# Side-chain recognition between an antibody Fv and a NifU C-terminal domain

A tyrosine, offering both an aromatic face and a hydroxyl group, stood out on the largely helical site studied here. It belonged to a NIF system FeS cluster assembly NifU C-terminal domain-containing protein from Bacteroidota, the target of an antibody Fv. All structures and outcomes below were computed, and none was measured in an experiment.

Target sequence: MDKVEIREKVEKALEEIRPYLMNDGGNLSLISIDEDLTVNIRLEGNCVGCRINHMTMKLGVEETIRKYVPHIKGVVSVE

Starting Fv: VH: QVQLVQSGAEVKKPGSSVKVSCKASGYTSTRIVIHWVRQAPGQGLEWMGWINDEEGEIQYNEKFKGRVTITADKSTSTAYMELSSLRSEDTAVYYCARLQVFRFYWGQGTTVTVSS VL: DIQMTQSPSSLSASVGDRVTITCKASQNIGKWLAWYQQKPGKAPKSLISSASILQSGVPSRFSGSGSGTDFTLTISSLQPEDFATYFCQQLDNNRLTFGQGTKVEIK

Here is the predicted structure of the unmutated complex.
């Protein structure tokens, strides 16, 4: 799977996630995908339930991306 | 689509142990992140613990005082819950559950009956 | 642990009735609350996640609202297949806790 295909699939996964953030004013964006397949995202907006270290949030995002790109190393939230 | 298939019903005597399996299929991730929850007849749901095998994290509900052991076998995509020193009040349906897209998917449940 | 308190414990209703079930958390959980339907002998079925997000395949007569500590599940027009037990679950942390359930029975 090449880098363009990986990025497209990650973006598709993020679209599935957005409704869960946007219902309370949050959002997210893809910042980068590292060579080791660490996916870097940014949580955005006024999100009451969005906590960077919240386990359900982290697992919910990671498992959704792995639905499309199973071999990612993980997801990191950048400031 | 995610499926969690659990082992079959068990009848056990007090003081023995039971080990319930939960096999994940229908998704491409090899990571095992499984919660165990039980429901006694006519009662609510009670969390027993969880495992995240990639992060090496295991947590238990202290109510069970070390009687619960949760393990995972990545090669078979299977999680296990073992409950030791069984008592009649451990009679329940035992569920495994996995978080995905901010909701839980549940196994079909395993009935464990503890009787004299 | 986060205590989840549901009200009522049971109710009787007729087909076509509007049903409201409430759930109260012992601390602020944001919108990290799910609602489930459970029929006898079956595993719980997800209805609503993140307080208000209707799950795929769930009829639009189901809706959820609330944030913080107070949450509501509403069934706008009860159907025969809706007679079941409903419960809430907090998703704010990994030490899962559940409401005690609300049994919806036919009048």
């Amino acid at each position: 799977m090449d880098k363009v295909e990986i990025r497209e699939k990650v973006e598709k996964a993020l679209e599935e996630i957005r409704p869960y953030l946007m219902n309370d004013g949050g959002n997210l964006s893809l910042i980068s995908i590292d060579e080791d397949l660490t996916v870097n995202i940014r949580l955005e907006g006024n999100c009451v339930g969005c906590r960077i270290n919240h386990m359900t949030m982290k697992l919910g995002v990671e498992e959704t991306i792995r639905k499309y790109v199973p071999h990612i190393k993980g997801v990191v939230s950048v400031e | 689509q995610v499926q969690l298939v659990q082992s079959g019903a068990e009848v056990k005597k007090p003081g023995s142990s039971v080990k319930v399996s939960c096999k994940a299929s229908g998704y491409t991730s090899t990571r095992i992140v499984i919660h165990w929850v039980r429901q006694a007849p006519g009662q609510g749901l009670e969390w027993m613990g969880w495992i995240n095998d990639e992060e090496g994290e295991i947590q238990y509900n202290e109510k069970f005082k070390g009687r619960v052991t949760i393990t995972a076998d990545k090669s078979t995509s299977t999680a296990y819950m073992e409950l030791s020193s069984l008592r009649s009040e451990d009679t329940a349906v035992y569920y495994c559950a996995r978080l995905q897209v901010f909701r839980f998917y549940w196994g079909q449940g395993t009935t464990v009956t503890v009787s004299s | 642990d986060i205590q989840m308190t549901q009200s009522p414990s049971s109710l009787s209703a007729s087909v076509g009735d509007r049903v409201t079930i409430t759930c109260k958390a012992s601390q602020n959980i944001g919108k990290w609350l799910a609602w489930y339907q459970q029929k006898p002998g079956k595993a719980p079925k997800s209805l609503i996640s993140s307080a208000s997000i209707l799950q795929s395949g769930v009829p639009s007569r189901f809706s959820g609202s609330g944030s913080g500590t107070d949450f509501t599940l509403t069934i706008s027009s009860l159907q025969p297949e809706d007679f079941a037990t409903y419960f809430c679950q907090q998703l704010d942390n990994n030490r899962l806790t559940f409401g005690q359930g609300t049994k919806v029975e036919i009048k």

Heavy-chain residues carry the prefix H:, light-chain residues L:, and target residues no prefix. Numbering is sequential along each chain and follows no antibody scheme.

In the starting model, the tyrosine, Y20, met CDR-H3 and CDR-L2. The heavy chain also covered M55 and L59 and formed salt bridges with E62, E63 and R66. Each round was compared with the parent sequence, meaning the best design up to that point.

## Round 1: H:V33→F

H:V33→F yielded a binder predicted to be about equivalent to the parent sequence. In CDR-H1, the valine had rested against L59, and the larger ring reached M55 as well. Meanwhile, H:T28 lost its hydrogen bond to the R66 backbone. The replacement was not kept.

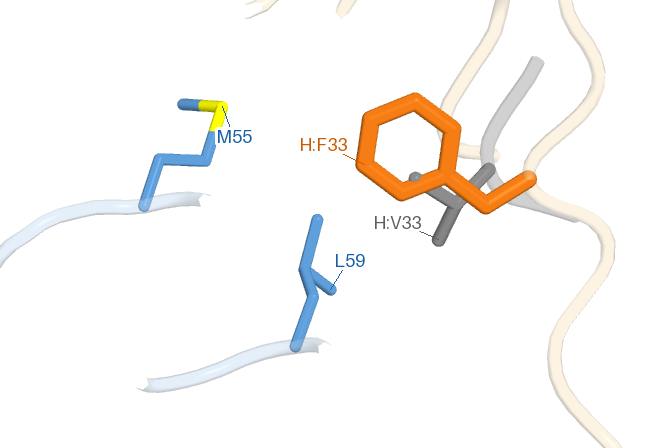
H:V33→F beside M55 and L59, with the old side chain gray, the new one orange and target residues blue. These views use one predicted model apiece and draw its polar contacts as dashes; the text counts only contacts that most of the models share.

## Round 2: H:F102→W + L:S49→Q + L:L91→A

With H:F102→W + L:S49→Q + L:L91→A applied, predicted binding was reduced. In the parent sequence, H:F102 of CDR-H3 lay among I17, Y20, T56, M57 and G60, the framework residue L:S49 grazed Y20, and the L:L91 backbone hydrogen-bonded to H54 and T56. The variant could not be placed reliably on the target. Tryptophan may have been too bulky, but no replacement could be singled out.

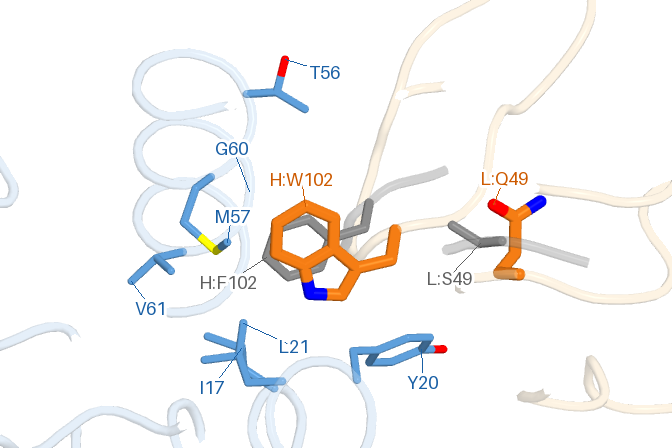
H:F102→W and L:S49→Q, shown with I17, Y20, L21, M57 and G60.

## Round 3: L:N94→L

L:N94→L tended to improve binding in the model. The asparagine in CDR-L3 had touched only M55, whereas leucine lay against M55, T56 and L59 and made a backbone hydrogen bond to T56. Elsewhere, L:W32 gained contact with Y20 and L21, although H:L99 lost T56. A hydrocarbon side chain probably suited this mostly nonpolar helix face better than an amide. The variant became the parent sequence.

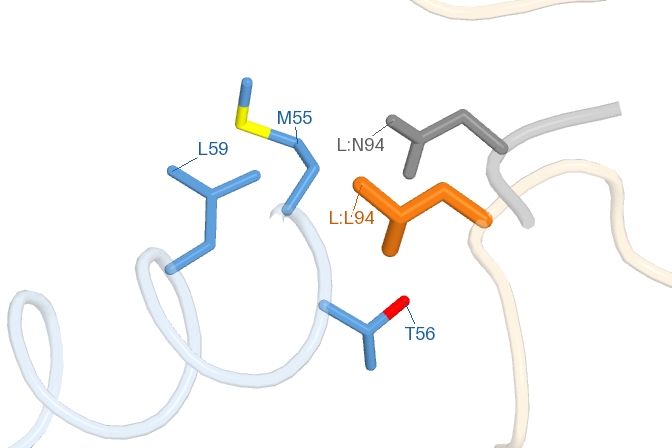
L:N94→L beside M55, T56 and L59.

## Round 4: H:G56→D

The H:G56→D variant was predicted to associate less readily than the parent sequence. This CDR-H2 glycine had no steady contact with the target, and the variant had no dependable binding geometry, so contacts did not explain the result. The loop may have needed glycine's backbone freedom.

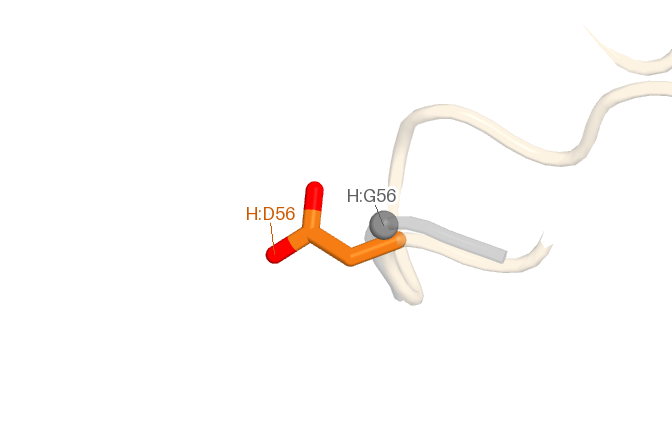
H:G56→D laid onto the earlier design's pose, with no target residue close enough to be drawn.

## Round 5: H:Q100→F

With H:Q100→F engineered in, the Fv was expected to be a far looser partner. The CDR-H3 glutamine had only brushed E63 and K67, and the variant's position on the target was uncertain. A nonpolar ring may have been a poor neighbor for these charged residues.

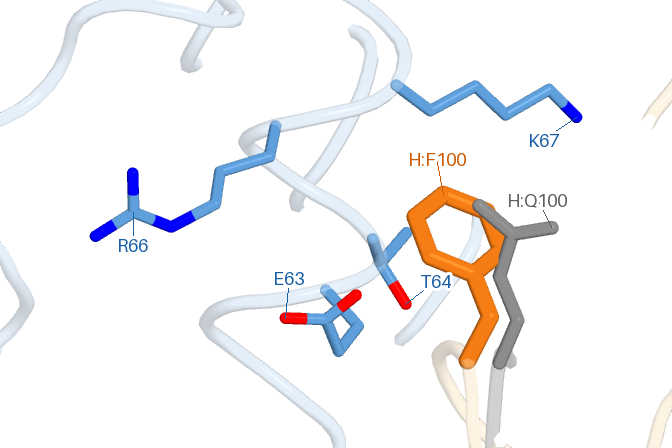
H:Q100→F laid onto the earlier design's pose, near E63, T64, R66 and K67.

## Round 6: H:T28→N

For H:T28→N, no appreciable effect on affinity was expected. Both threonine and asparagine leaned on P70, and L:S52 gained a hydrogen bond to N23 elsewhere. This CDR-H1 position seemed to accept either small polar residue, and the threonine stayed.

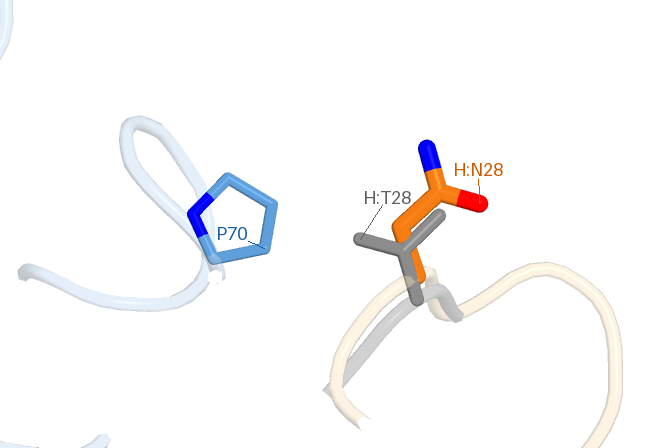
H:T28→N next to P70.

## Round 7: H:F102→V + L:S49→D + L:N93→S

H:F102→V + L:S49→D + L:N93→S yielded a far looser binder in the prediction. Beforehand, H:F102 had contacted I17, Y20, L21, M57 and G60, L:S49 had skimmed Y20, and L:N93 had met N53. No trustworthy arrangement emerged for the variant. Valine may have left the hydrophobic pocket underfilled, or aspartate may have brought an unwelcome charge beside Y20, but the effects were inseparable.

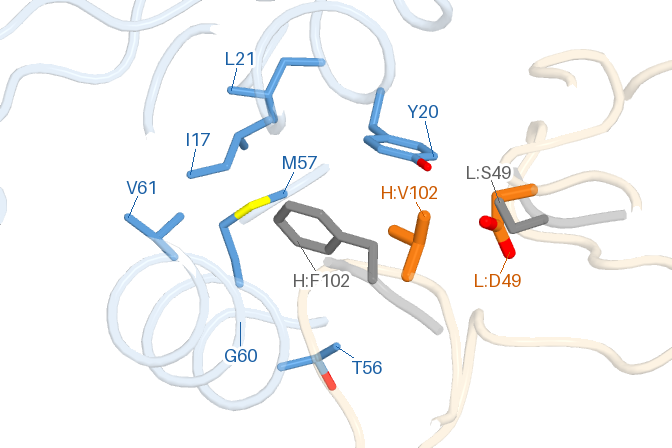
H:F102→V and L:S49→D, shown with I17, Y20, L21, M57 and G60.

## Round 8: H:V33→F + H:E54→D + H:L99→F

With H:V33→F + H:E54→D + H:L99→F applied, predicted binding was greatly enhanced. In CDR-H3, H:L99 had touched only L59, while H:F99 spread across T56, L59 and G60. H:F33 kept the valine's contact with L59. The shorter H:D54 gave up a salt bridge with R66 and scarcely reached it, and H:E55 lost both a salt bridge with K58 and an unfavorable approach to E62.

Because glycine has no side chain, G60 left room for a ring to lie close against the helix. That made H:F99 a plausible contributor, especially as H:V33→F alone had been neutral earlier, but its share was not isolated. All three replacements were carried forward.

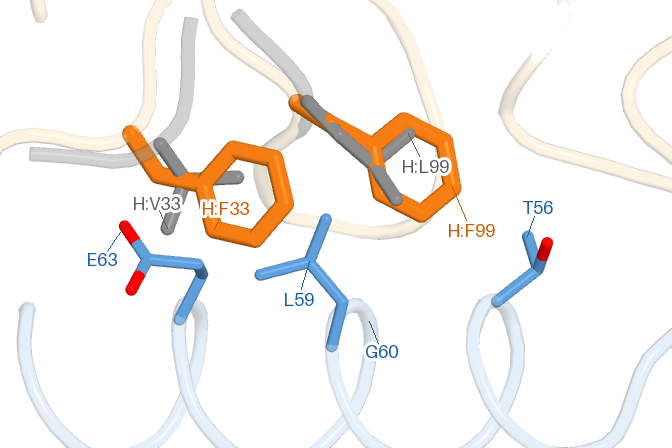
H:L99→F and H:V33→F with T56, L59, G60 and E63.

## Round 9: L:W32→L + L:I53→L + L:L91→V

L:W32→L + L:I53→L + L:L91→V worsened modelled binding sharply. The CDR-L1 tryptophan had spanned Y20, L21, D24 and I52 and hydrogen-bonded to D24, whereas leucine made only a glancing contact with I52. L:L53 preserved the contacts with Y20 and N23, and L:V91 added a backbone hydrogen bond to T56. Losing the indole's broad surface and hydrogen-bond donor was the likeliest cause, though this was not tested alone.

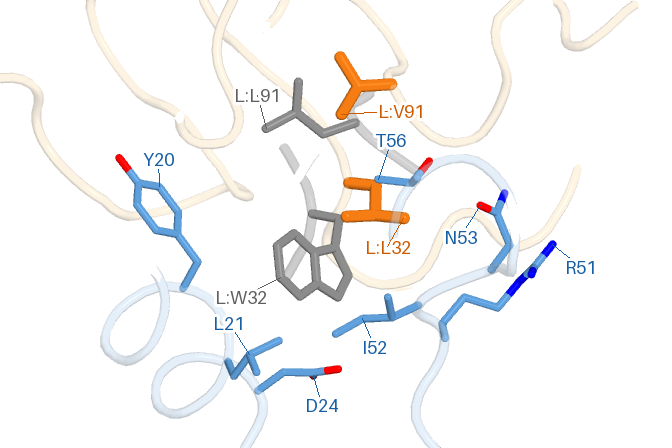
L:W32→L and L:L91→V with Y20, L21, D24, I52 and T56.

## Round 10: H:F33→Y

The H:F33→Y variant was computed to associate less readily than the parent sequence. Tyrosine retained the contact with L59 and also reached E63, without forming a hydrogen bond. Its hydroxyl may have been partly shielded from water with nothing gained in return.

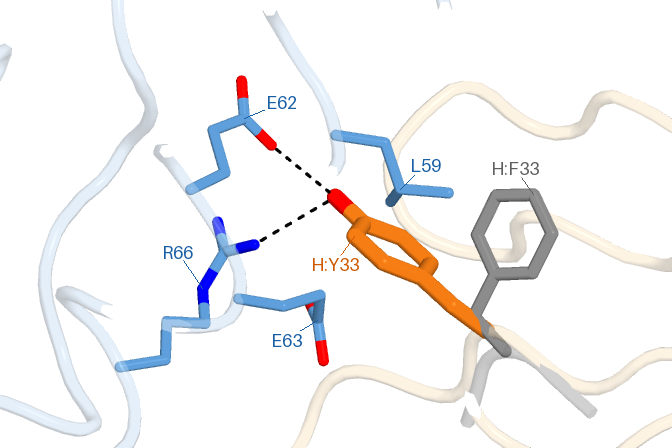
H:F33→Y near L59, E62, E63 and R66.

## Round 11: H:F99→L + H:Q100→E + L:D92→Y

Engineering in H:F99→L + H:Q100→E + L:D92→Y gave the target a looser predicted partner. H:L99 no longer covered T56, L59 and G60 and only grazed E63. H:Q100 had by now lain along E63 and K67 and hydrogen-bonded to the E63 backbone, but glutamate, which lacks the amide donor, merely brushed K67. In CDR-L3, L:Y92 traded hydrogen bonds with N53 and T56 for contact with R51 and I52. Any of these losses could have mattered.

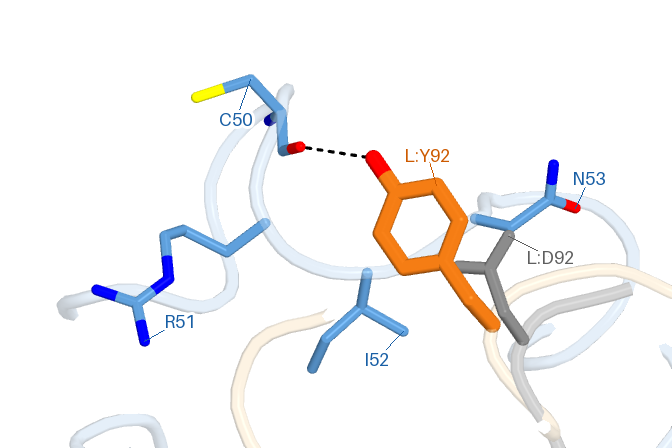
L:D92→Y beside C50, R51, I52 and N53.

## Round 12: L:D92→V

The expected effect of L:D92→V on affinity was beneficial. Valine gave up the aspartate side chain's hydrogen bond to the N53 backbone, kept the main-chain bonds to N53 and T56, and settled against R51. A compact, uncharged side chain was probably cheaper to remove from water while leaving the backbone pairing intact. The variant became the parent sequence.

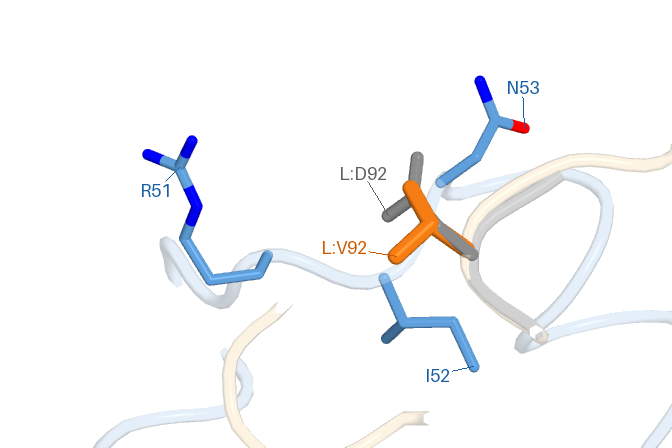
L:D92→V beside R51, I52 and N53.

## Round 13: L:N28→D + L:V92→Q + L:N93→Y

L:N28→D + L:V92→Q + L:N93→Y yielded a looser binder in the model. In CDR-L1, L:D28 added a salt bridge to the existing R51 contact. L:Q92 added a hydrogen bond to the R51 backbone and contact with I52, while L:Y93 stayed against N53. However, H:W50 and L:L94 both lost M55, and H:F99 lost L59. The polar gains apparently failed to offset poorer coverage of the hydrophobic helix face.

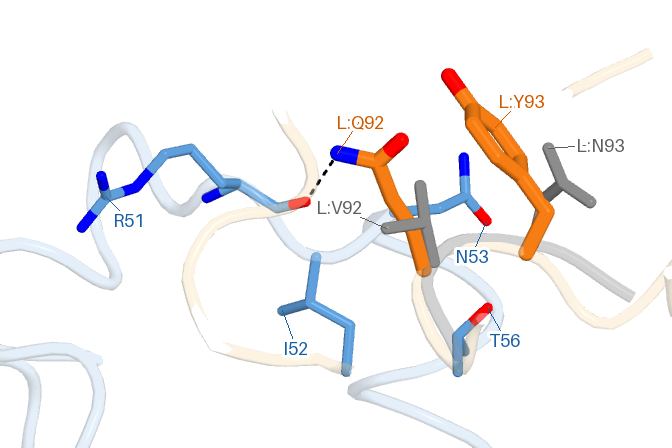
L:V92→Q and L:N93→Y with R51, I52, N53 and T56.

## Round 14: L:N93→Q

With L:N93→Q applied, predicted binding was reduced. Asparagine had rested on N53, whereas the longer glutamine left it and only skimmed M55. H:W50 lost M55, H:F99 lost T56 and H:Q100 lost its hydrogen bond to E63, although H:R31 and H:D54 gained polar contacts. The extra methylene may have disturbed the seating of CDR-L3 and, through it, the heavy chain.

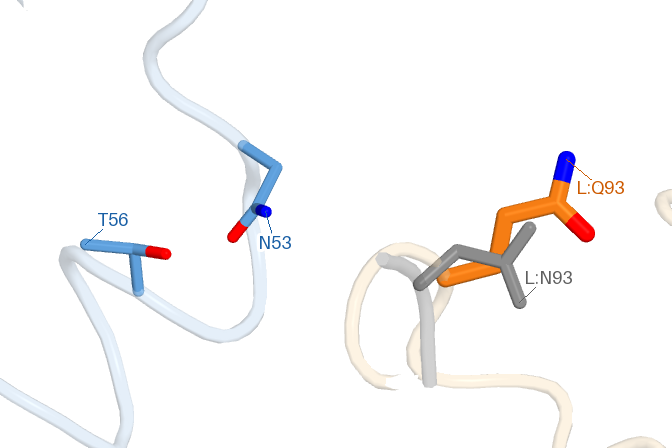
L:N93→Q near N53 and T56.

## Round 15: H:Q100→F

H:Q100→F, now tried on a later parent sequence, tended to worsen computed binding. The ring still lay against E63 and K67 but could not reproduce the glutamine's hydrogen bond to the E63 backbone. H:V101 also lost its backbone bond to T64, and H:F102 lost L21. With rounds 5 and 11, this suggested a preference for a neutral hydrogen-bond donor here.

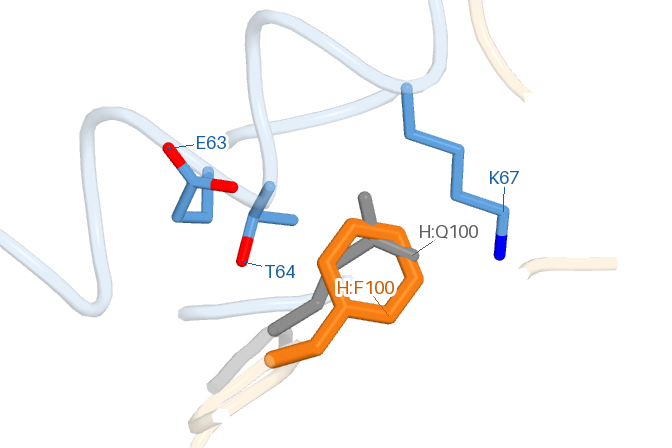
H:Q100→F beside E63, T64 and K67.

## Round 16: L:S52→I

The L:S52→I variant was predicted to associate less readily than the parent sequence. In CDR-L2, the serine's hydrogen bond to N23 gave way to simple contact. L:I53 lost N23, H:F99 lost L59 and L:L94 lost M55. The target's amide appeared better served by a small hydroxyl than by a branched hydrocarbon.

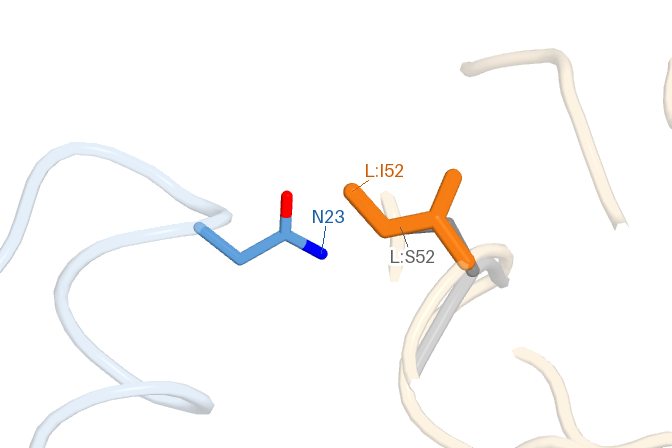
L:S52→I next to N23.

## Round 17: H:F33→A + L:N28→F + L:S49→L

With H:F33→A + L:N28→F + L:S49→L engineered in, the Fv was expected to be a looser partner. Alanine scarcely reached L59, although H:W50 gained contact there. L:F28 and L:L49 met the same residues as their predecessors, R51 and Y20, while H:F102 lost I52 and L:V92 lost R51. Thinner coverage of L59 by CDR-H1 was one possible cause among the three replacements.

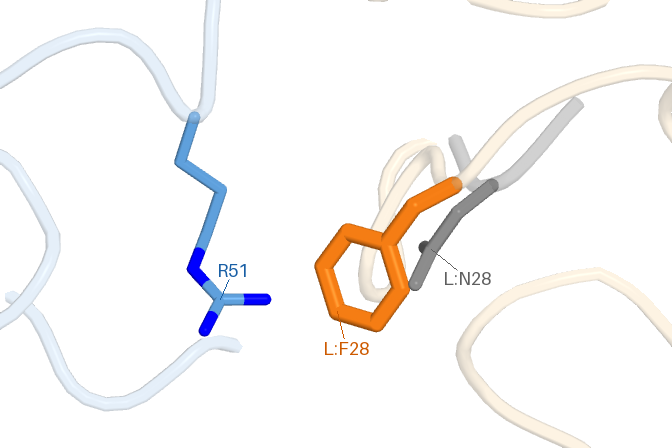
L:N28→F next to R51.

## Round 18: L:S50→D

The predicted effect of L:S50→D on affinity was strongly detrimental. In CDR-L2, aspartate kept the serine's backbone hydrogen bond to N23, added a side-chain bond to it, and pressed against Y20 and N23. However, H:W50 lost M55, and H:F99 lost T56 and L59. Crowding a carboxylate between these residues, near the acidic D24, probably cost more than the new bond repaid.

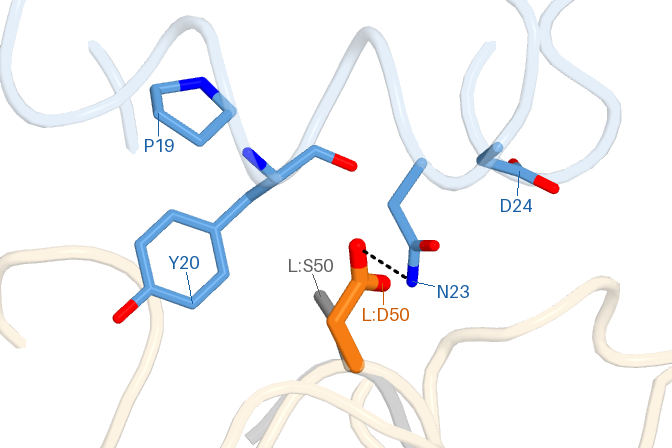
L:S50→D with P19, Y20, N23 and D24.

## The resulting design

The best design was that of round 12, carrying H:V33→F + H:E54→D + H:L99→F + L:D92→V + L:N94→L. It was predicted to bind far better than the starting Fv, and its interface was modelled with confidence.

Final Fv: VH: QVQLVQSGAEVKKPGSSVKVSCKASGYTSTRIFIHWVRQAPGQGLEWMGWINDDEGEIQYNEKFKGRVTITADKSTSTAYMELSSLRSEDTAVYYCARFQVFRFYWGQGTTVTVSS VL: DIQMTQSPSSLSASVGDRVTITCKASQNIGKWLAWYQQKPGKAPKSLISSASILQSGVPSRFSGSGSGTDFTLTISSLQPEDFATYFCQQLVNLRLTFGQGTKVEIK

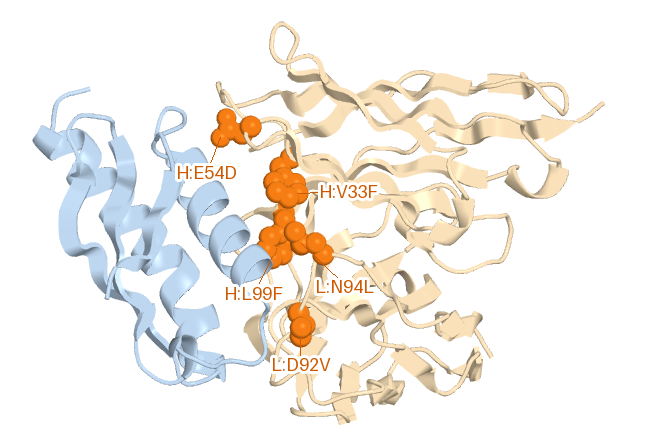
The final complex, with the target pale blue, the binder pale orange and the side chains that differ from the start as orange spheres.

## What the target wanted from a binder

The predictions favored nonpolar coverage of the helix face formed by M55, T56, L59 and G60, supplied by L:L94, H:F99, H:F33 and H:W50. Around Y20, they favored keeping H:F102 in the pocket lined by I17, L21, I52, M57, G60 and V61, and L:W32 bridging Y20, D24 and I52. Those two aromatic residues were only ever replaced in combinations, so their individual importance remained an inference.

Around this core, the predictions favored small serines at L:50 and L:52 for N23, asparagine at L:93 for N53, and glutamine at H:100 for the E63 backbone. A compact valine at L:92 suited R51 while preserving the main-chain hydrogen bonds. H:R31 and H:R98 supplied salt bridges to the acidic E62 and E63 patch, though neither was varied.

The models disfavored aspartate at L:50 or H:56, tyrosine at H:33, phenylalanine at H:100, isoleucine at L:52 and glutamine at L:93. Added salt bridges and hydrogen bonds did not improve predicted binding when they came with lost contact along M55, T56 and L59.